The target is a NifU family protein from Ignisphaera.

Target sequence: MYRDNKFKLSYNEIKKALSNAEELYNRYRSPEAISKVVKVDGDKITVLFEGHFCKSCGVNDWIEDFKYILSDIGIEAEIIDIIEPSDVDAFWRIGVFKLKNIIYNKR

Starting antibody Fv, numbered sequentially along each chain: VH: QVQLQQSGPRLVRPSQTLSLTCAISGDSVTNDNYAWSWIRQSPSRGLEWLGRTYYESKWKDDYAVSVKSRITVNPDTSRNQFTLQLNSVTPEDTALYYCARTPQYSTITPTSIEYWGQGTLVTVSS VL: QSALTQPASVSGSPGQSITISCTGTSSDIGAGFGVSWYQQHPDKAPKVLLYENSKRPSGVSSRFSGSKSGNTASLTISGLQAEDQADYHCSSLSVSLKYVFGGGTKLTVL

Co-folded model of the target and the binder:
């Protein structure tokens, strides 16, 4: 695990960091948008966003805010996909983020 | 090897509370890689996921919309088990009830439901 | 009233192939987090055949294959055998993070 090892953290450490990002996002963005990390698959994470932000301007900015919260806690990521519902009544978006670098500060 | 063993009464009167217990061996109810679910099966509705409890920094639950007002799923860490309580039952609640270990959606485990209890046929009748 | 739609029954002869469809919404299947297929013999709990649309657990015959296109998932059973006679259920982990199931399909092997 030399040059191709992008992550020096265990799965549980990554899961904890993502839970912190989720909580922080929800603290500052609810009730308009609520995030939930729904899958961690290697260096990709899938995040569900629900709320009335789906009917406002700047929908992609609400999803991009999760990237900036990750950066604030030391996780560099990029958005690689945004999935939209085809159902007219749905108030969700799915953001797929690729983790680039993780610096998890343990006590 | 993970095993789920169900117990509870098989006959419940209308308007009463249906209560079932699922004992876990080979794993812990506090294992935060999984959630602990109840699923029921009837000829008219087929398989129907009812809800789950799981640990993610604290105990959380999630319930199917159809039963949300009447259902509670609780862990019991001291006995390594979890329970179903379904209030105000009617004959439409007659079904074969299963407990199951389901994936925690933020894990690397498969999304399939691999471990099921043996099933408990519960009849709601006068 | 099942969230996912399956045919009520299908039949085939030994050695043939059959396909069972499973259709839902974009929230339930298209953008959902994985379709699974279960085989259920009488008086038994369901047994997983496929998960994440097409993946087979260890010990499941390669005669079972799956796919998903848009809002429809498919289970294909090739080389039908008498023991394949059972009920087959599809399920999905919806974007709402709730499990939804099809109504089930009874497979008869003639």
């Amino acid at each position: 695990m030399y040059r191709d090892n992008k992550f020096k953290l265990s799965y549980n450490e990554i899961k904890k960091a993502l839970s912190n990002a989720e909580e922080l996002y929800n603290r500052y963005r609810s009730p308009e948008a609520i995030s939930k990390v729904v899958k961690v698959d290697g260096d990709k994470i899938t995040v569900l966003f629900e709320g009335h932000f789906c009917k406002s301007c700047g929908v992609n900015d609400w999803i991009e805010d999760f990237k900036y919260i990750l950066s604030d806690i030391g996780i560099e990521a990029e958005i690689i996909d945004i999935i939209e519902p085809s159902d007219v009544d749905a108030f969700w978006r799915i953001g797929v983020f690729k983790l680039k670098n993780i610096i998890y500060n343990k006590r | 090897q993970v095993q789920l063993q169900q117990s509870g009464p098989r006959l419940v009167r209308p308007s009463q509370t249906l209560s079932l217990t699922c004992a876990i061996s080979g794993d812990s109810v506090t294992n935060d890689n999984y959630a602990w679910s109840w699923i029921r099966q009837s000829p008219s509705r087929g398989l129907e996921w009812l809800g789950r409890t799981y640990y993610e920094s604290k105990w959380k639950d999630d319930y199917a919309v159809s039963v949300k007002s009447r259902i509670t799923v609780n862990p019991d860490t001291s006995r390594n088990q979890f329970t179903l309580q379904l209030n105000s039952v009617t004959p439409e609640d007659t079904a074969l009830y299963y407990c199951a270990r389901t994936p925690q959606y933020s894990t690397i485990t498969p999304t399939s439901i691999e471990y099921w209890g043996q099933g408990t046929l519960v009849t709601v009748s006068s | 009233q099942s969230a996912l739609t399956q045919p009520a029954s299908v039949s085939g002869s030994p050695g043939q192939s059959i396909t069972i469809s499973c259709t839902g919404t974009s929230s339930d299947i298209g953008a959902g987090f994985g379709v699974s297929w279960y085989q259920q013999h009488p008086d038994k709990a369901p047994k997983v055949l496929l998960y994440e649309n097409s993946k087979r657990p260890s010990g499941v015959s390669s005669r079972f294959s799956g796919s998903k296109s848009g809002n429809t998932a498919s289970l294909t059973i090739s080389g039908l055998q008498a023991e394949d006679q059972a009920d087959y259920h599809c399920s999905s982990l919806s974007v709402s993070l709730k499990y939804v199931f099809g109504g089930g399909t009874k497979l008869t092997v003639l």

None of these binders has been made or assayed; all structures and binding effects are predictions.

## Trial 1

Problem: What follows from isoleucine in place of VH Tyr105, valine in place of VL Ala31 and isoleucine in place of VL Val95?

Solution: The variant ranks about the same, so the starting Fv remains the working design. Both VL positions originally rest on target Trp92; now Val31 meets target Ile94, while Ile95 covers target Leu48, Trp92 and Ile94. Losses may offset this wider hydrophobic contact: VH Ile105 only grazes target Lys36, where tyrosine packs, and VL Phe33 leaves target Ile94.

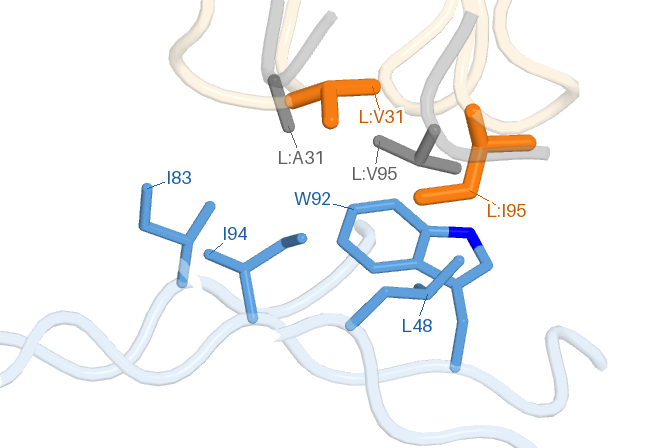
Isoleucine in place of VL Val95 and valine in place of VL Ala31 (old side chains gray, new orange), with target Leu48, Trp92 and Ile94 (blue). The close-ups each come from a single predicted structure, whose polar contacts are dashed; a bond that most other predictions lack is treated as absent in the text.

## Trial 2

Problem: How does the design fare with glycine in place of VH Asp32, threonine in place of VL Ser26 and asparagine in place of VL Val95?

Solution: It ranks far worse, with no reliable pose. Glycine cannot keep the salt bridge to target Lys15, and polar asparagine may suit target Trp92 less than valine does.

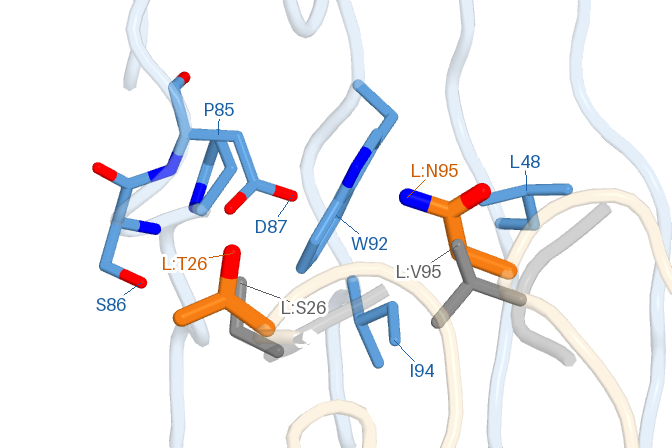
Asparagine in place of VL Val95 and threonine in place of VL Ser26, overlaid on the earlier pose near target Ser86 and Trp92.

## Trial 3

Problem: What if glycine in place of VH Asp32 comes with arginine in place of VL Phe33 and leucine in place of VL Val95?

Solution: This is a far poorer predicted binder, and its placement is uncertain. Besides removing the same acid, it puts a charge where phenylalanine covers target Val38 and Ile94, probably a costly exchange on a hydrophobic surface.

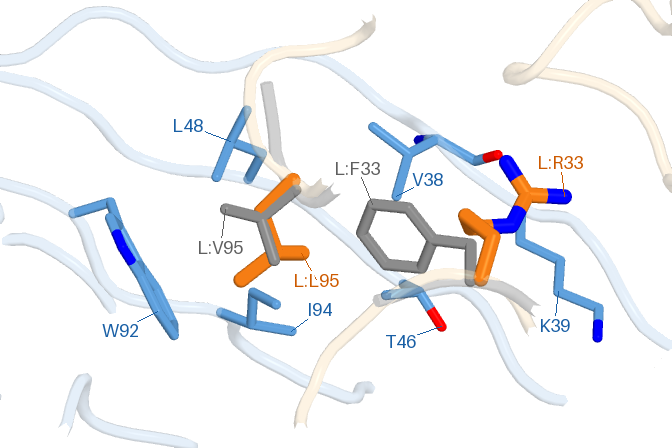
Leucine in place of VL Val95 and arginine in place of VL Phe33, overlaid on the earlier pose near target Val38, Trp92 and Ile94.

## Trial 4

Problem: What comes of aspartate in place of both VH Tyr54 and VH Tyr105, with tyrosine in place of VL Ser27?

Solution: The set is computed to be unfavorable and gives no dependable structure. VH Tyr54 has no steady contact, so likelier costs are the lost packing on target Lys36 and serine's hydrogen bonds to target Asp87 and Trp92.

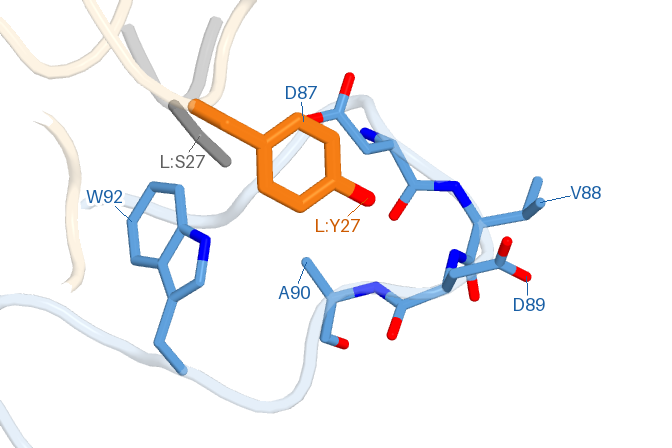
Tyrosine in place of VL Ser27, overlaid on the earlier pose near target Asp87 and Trp92.

## Trial 5

Problem: What about tyrosine in place of VH Ser106 and arginine in place of VL Val95?

Solution: The pair ranks far worse, leaving the pose unresolved. Serine makes a backbone hydrogen bond with target Tyr11, and valine lies against target Trp92. Much larger side chains may crowd either site.

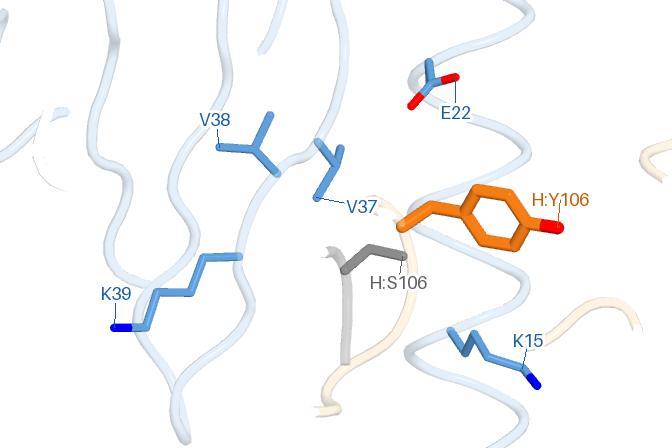
Tyrosine in place of VH Ser106, near target Lys15, Val37 and Val38.

## Trial 6

Problem: How do glutamate in place of VH Thr107 and tyrosine in place of VL Ser26 compare?

Solution: They make a poorer predicted binder, with no trustworthy pose. Threonine only brushes target Tyr11, Lys15 and Val40. An acid might complement that lysine, but replacing serine risks its hydrogen bonds to target Ser86.

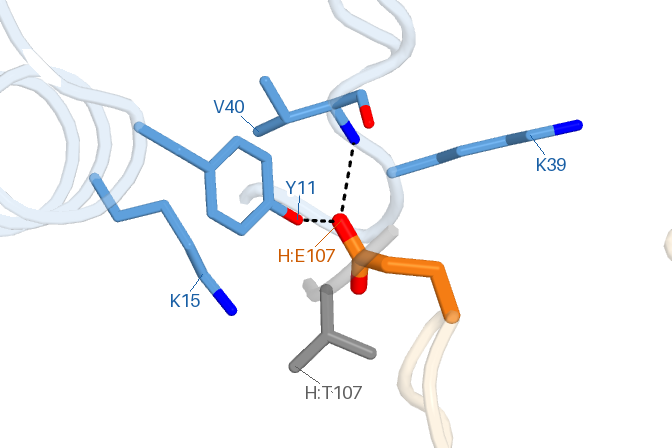
Glutamate in place of VH Thr107, near target Tyr11, Lys15 and Val40.

## Trial 7

Problem: What results from serine in place of VH Ile108, isoleucine in place of VL Ser26 and tyrosine in place of VL Leu97?

Solution: The combination is computed to be strongly unfavorable and cannot be placed reliably. Serine offers target Tyr11 less packing surface, isoleucine has no hydroxyl for target Ser86, and tyrosine may fit target Val38 less well than leucine.

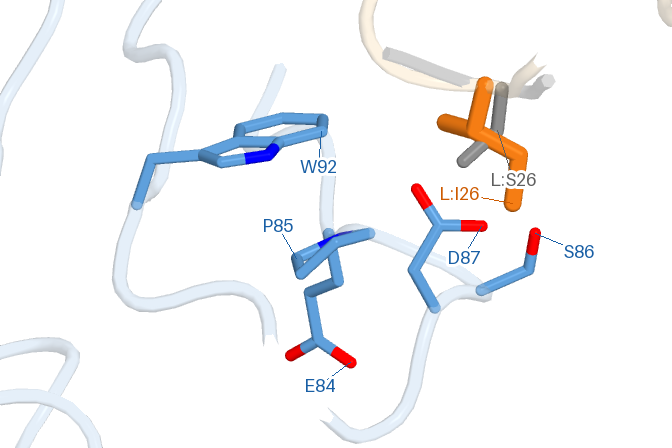
Isoleucine in place of VL Ser26, overlaid on the earlier pose near target Pro85 and Ser86.

## Trial 8

Problem: What happens with glycine in place of VH Asn33, histidine in place of VH Thr107 and valine in place of VL Ser26?

Solution: The variant ranks worse, and its geometry is uncertain. Both original VH residues touch target Tyr11 and Lys15 lightly. Glycine may loosen its loop, histidine may crowd, and valine removes a hydroxyl facing target Ser86.

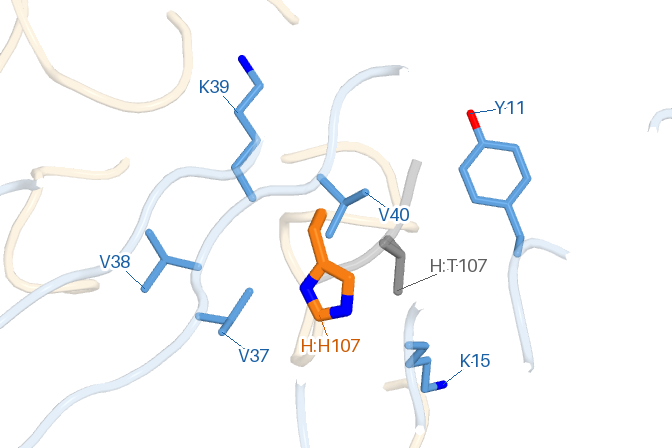
Histidine in place of VH Thr107, near target Tyr11, Lys15 and Val40.

## Trial 9

Problem: What is the effect of serine in place of VH Asp32 and asparagine in place of VL Phe33?

Solution: Predicted binding is about unchanged, and the working design stays. Serine gives up the salt bridge to target Lys15, while asparagine trades packing on target Val38 and Ile94 for a glancing contact with Val38. The contacts do not explain this tolerance.

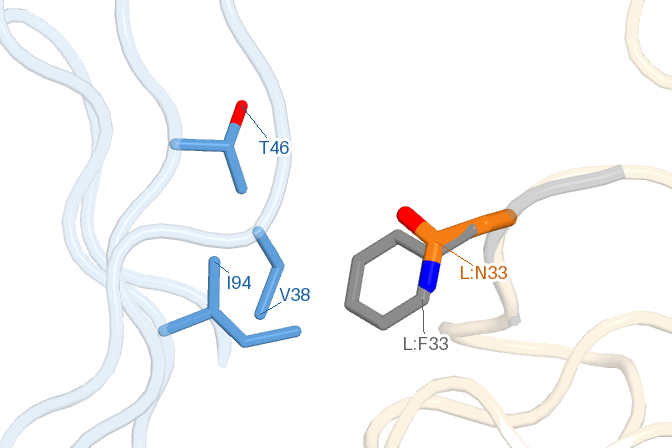
Asparagine in place of VL Phe33, near target Val38, Thr46 and Ile94.

## Trial 10

Problem: Where do methionine in place of VL Ser27 and tyrosine in place of VL Val95 leave the design?

Solution: It ranks roughly level, and neither mutation is kept. Methionine packs against target Trp92 instead of hydrogen bonding, and tyrosine meets target Ile94 instead of Trp92. The pose shifts, with changes that may cancel: VL Asn71 gains a hydrogen bond to target Ser86, for example, while VH Ile108 loses its packing on target Tyr11.

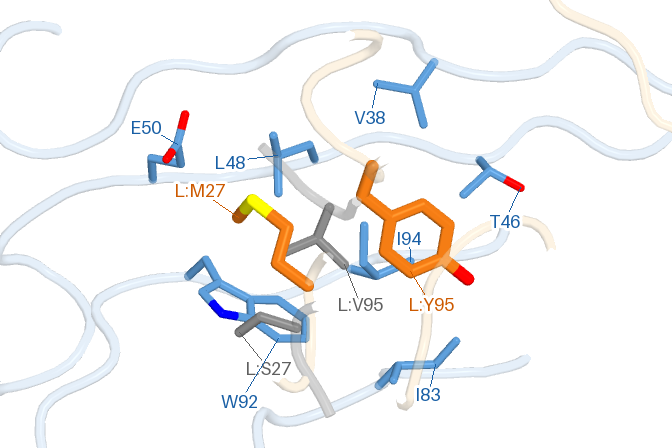
Tyrosine in place of VL Val95 and methionine in place of VL Ser27, near target Trp92 and Ile94.

## Trial 11

Problem: What follows from aspartate in place of VH Asn33, glycine in place of VH Ser106 and leucine in place of VL Phe33?

Solution: The result is a better predicted binder and becomes the working design. Aspartate turns a faint contact with target Lys15 into a salt bridge. Glycine exchanges the hydrogen bond with target Tyr11 for a backbone pairing with target Val38, perhaps because its flexibility lets the loop approach that strand. Leucine keeps target Val38 but loses Ile94. No single mutation can be credited.

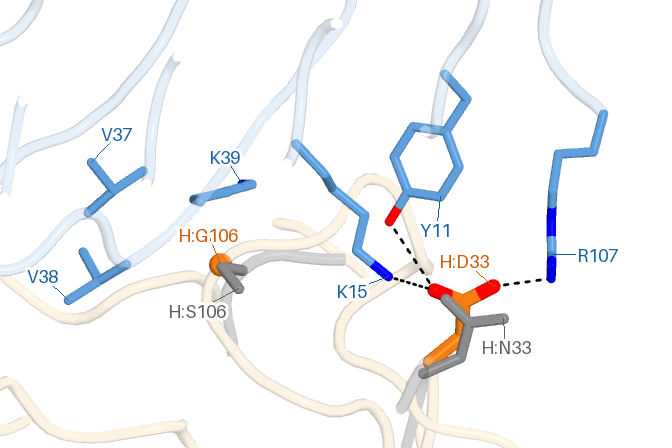
Glycine in place of VH Ser106 and aspartate in place of VH Asn33, near target Tyr11, Lys15 and Val38.

## Trial 12

Problem: What about leucine in place of VH Tyr105 and lysine in place of VH Thr107?

Solution: The pair is computed to be about neutral and is not kept. Leucine retains tyrosine's packing on target Lys36, though not Val38, and VH Glu56 gains a salt bridge to that lysine. Unlike threonine, however, VH Lys107 brings positive charge close to target Lys15, possibly cancelling a benefit.

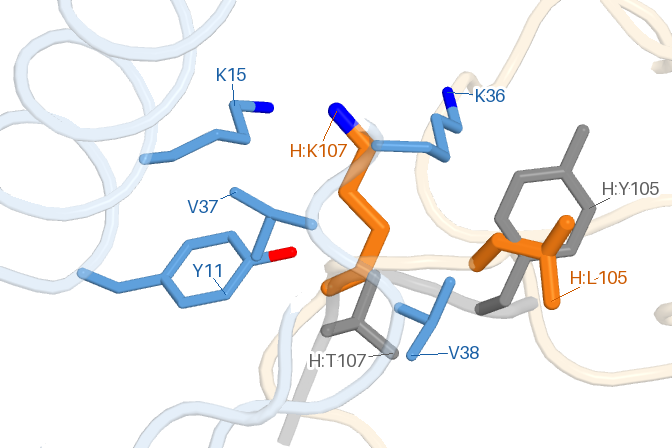
Leucine in place of VH Tyr105 and lysine in place of VH Thr107, near target Lys15 and Lys36.

## Trial 13

Problem: How does the design respond to leucine in place of VH Gly106, phenylalanine in place of VH Ile108 and proline in place of VL Val95?

Solution: It ranks far worse and finds no convincing pose. Added bulk may disrupt glycine's pairing with target Val38 and isoleucine's fit against target Tyr11 and Val40. Proline could distort the loop facing target Trp92.

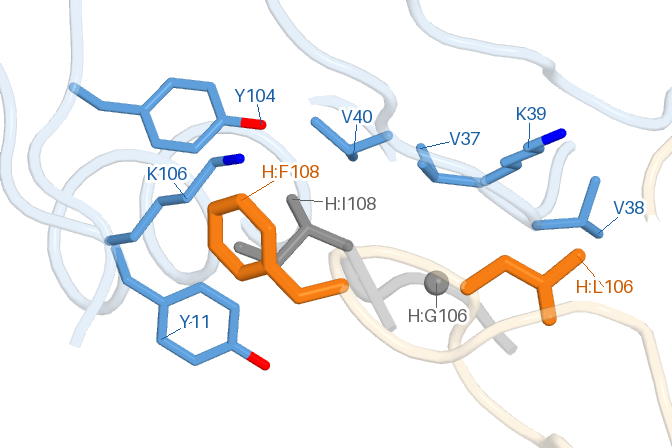
Phenylalanine in place of VH Ile108 and leucine in place of VH Gly106, near target Tyr11, Val38 and Val40.

## Trial 14

Problem: What comes of threonine in place of VH Lys60, leucine in place of VH Tyr105 and phenylalanine in place of VL Leu33?

Solution: The set is computed to be strongly favorable, and all three mutations enter the working design. Phenylalanine's broad ring covers target Val38, Thr46 and Ile94, where leucine reaches only Val38. VH Leu105 rests on target Lys36, VH Glu56 bridges to that lysine, and VH Gly106 adds a backbone hydrogen bond with target Val37. Neither residue at VH 60 makes steady contact.

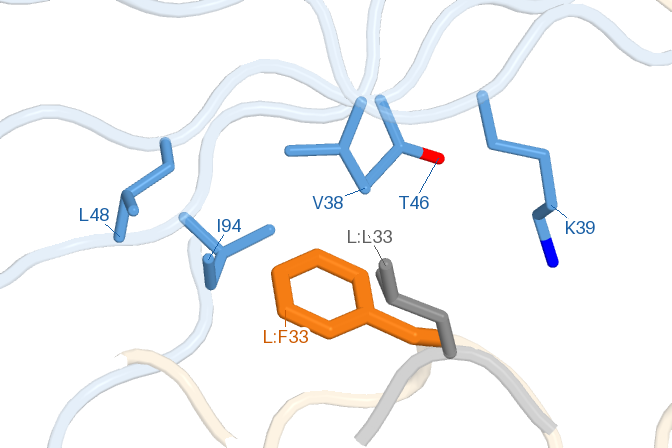
Phenylalanine in place of VL Leu33, near target Val38, Thr46 and Ile94.

## Trial 15

Problem: What happens with tyrosine in place of VH Leu105 and leucine in place of VL Phe33?

Solution: This is a far poorer predicted binder and is set aside. VL Leu33 loses target Thr46 and Ile94, VH Tyr105 lies on target Val38 instead of Lys36, and the VH Glu56 salt bridge disappears. Since VH Thr60 remains, the preceding gain probably depends on one or both reverted positions.

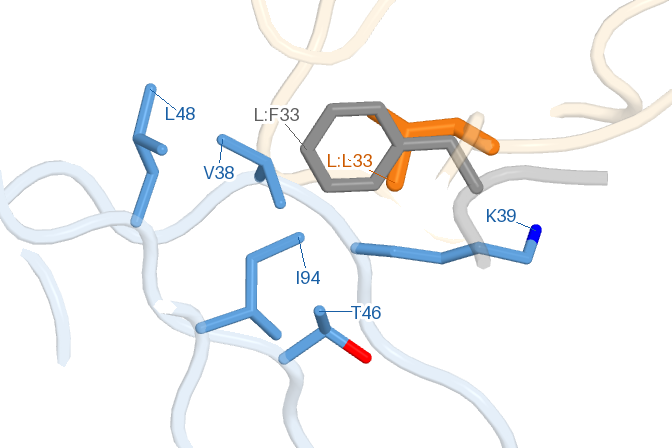
Leucine in place of VL Phe33, near target Val38, Thr46 and Ile94.

## Trial 16

Problem: What is the effect of leucine in place of VH Asp32 and asparagine in place of VL Ser26?

Solution: The variant ranks better and becomes the working design. Leucine gives up a salt bridge to target Lys15, perhaps affordable because VH Asp33 supplies another. Asparagine keeps the hydrogen bond to the backbone of target Ser86, and VH Ile108 regains a backbone hydrogen bond with target Tyr11. These contacts only partly explain the gain.

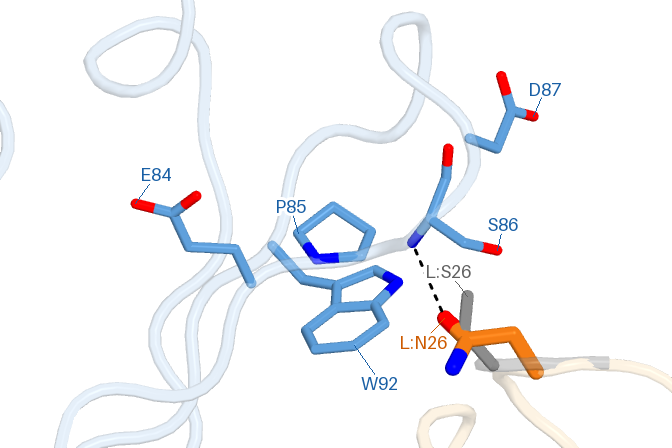
Asparagine in place of VL Ser26, near target Pro85 and Ser86.

## What the predictions favor

The best design overall comes from trial 16 and ranks far better than the start: VH: QVQLQQSGPRLVRPSQTLSLTCAISGDSVTNLDYAWSWIRQSPSRGLEWLGRTYYESKWTDDYAVSVKSRITVNPDTSRNQFTLQLNSVTPEDTALYYCARTPQLGTITPTSIEYWGQGTLVTVSS VL: QSALTQPASVSGSPGQSITISCTGTNSDIGAGFGVSWYQQHPDKAPKVLLYENSKRPSGVSSRFSGSKSGNTASLTISGLQAEDQADYHCSSLSVSLKYVFGGGTKLTVL

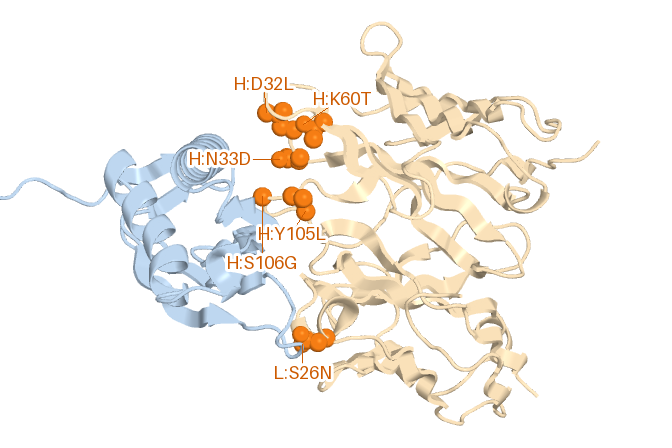
The final complex, with the target pale blue, the binder pale orange and side chains differing from the start as orange spheres.

The retained mutations are VH Leu32, Asp33, Thr60, Leu105 and Gly106, and VL Asn26. All arrive in groups, so individual preferences are inferences.

In VH, the predictions favor acids at 33 and 56 for target Lys15 and Lys36, with leucine at 105 against the latter. Glycine at 106 and threonine at 107 pair their backbones with target Val37, Val38 and Val40, while isoleucine at 108 covers target Tyr11 and Val40.

In VL, they favor hydrophobic side chains over the target's strands: Phe33 on target Val38, Thr46 and Ile94, Ala31 and Val95 on target Trp92, and Leu97 on target Lys36, Val38 and Leu48. A small polar residue at 26 suits target Ser86.

They disfavor combinations that put bulk at VH 106, hydrophobic residues at VL 26, or asparagine, arginine or proline at VL 95.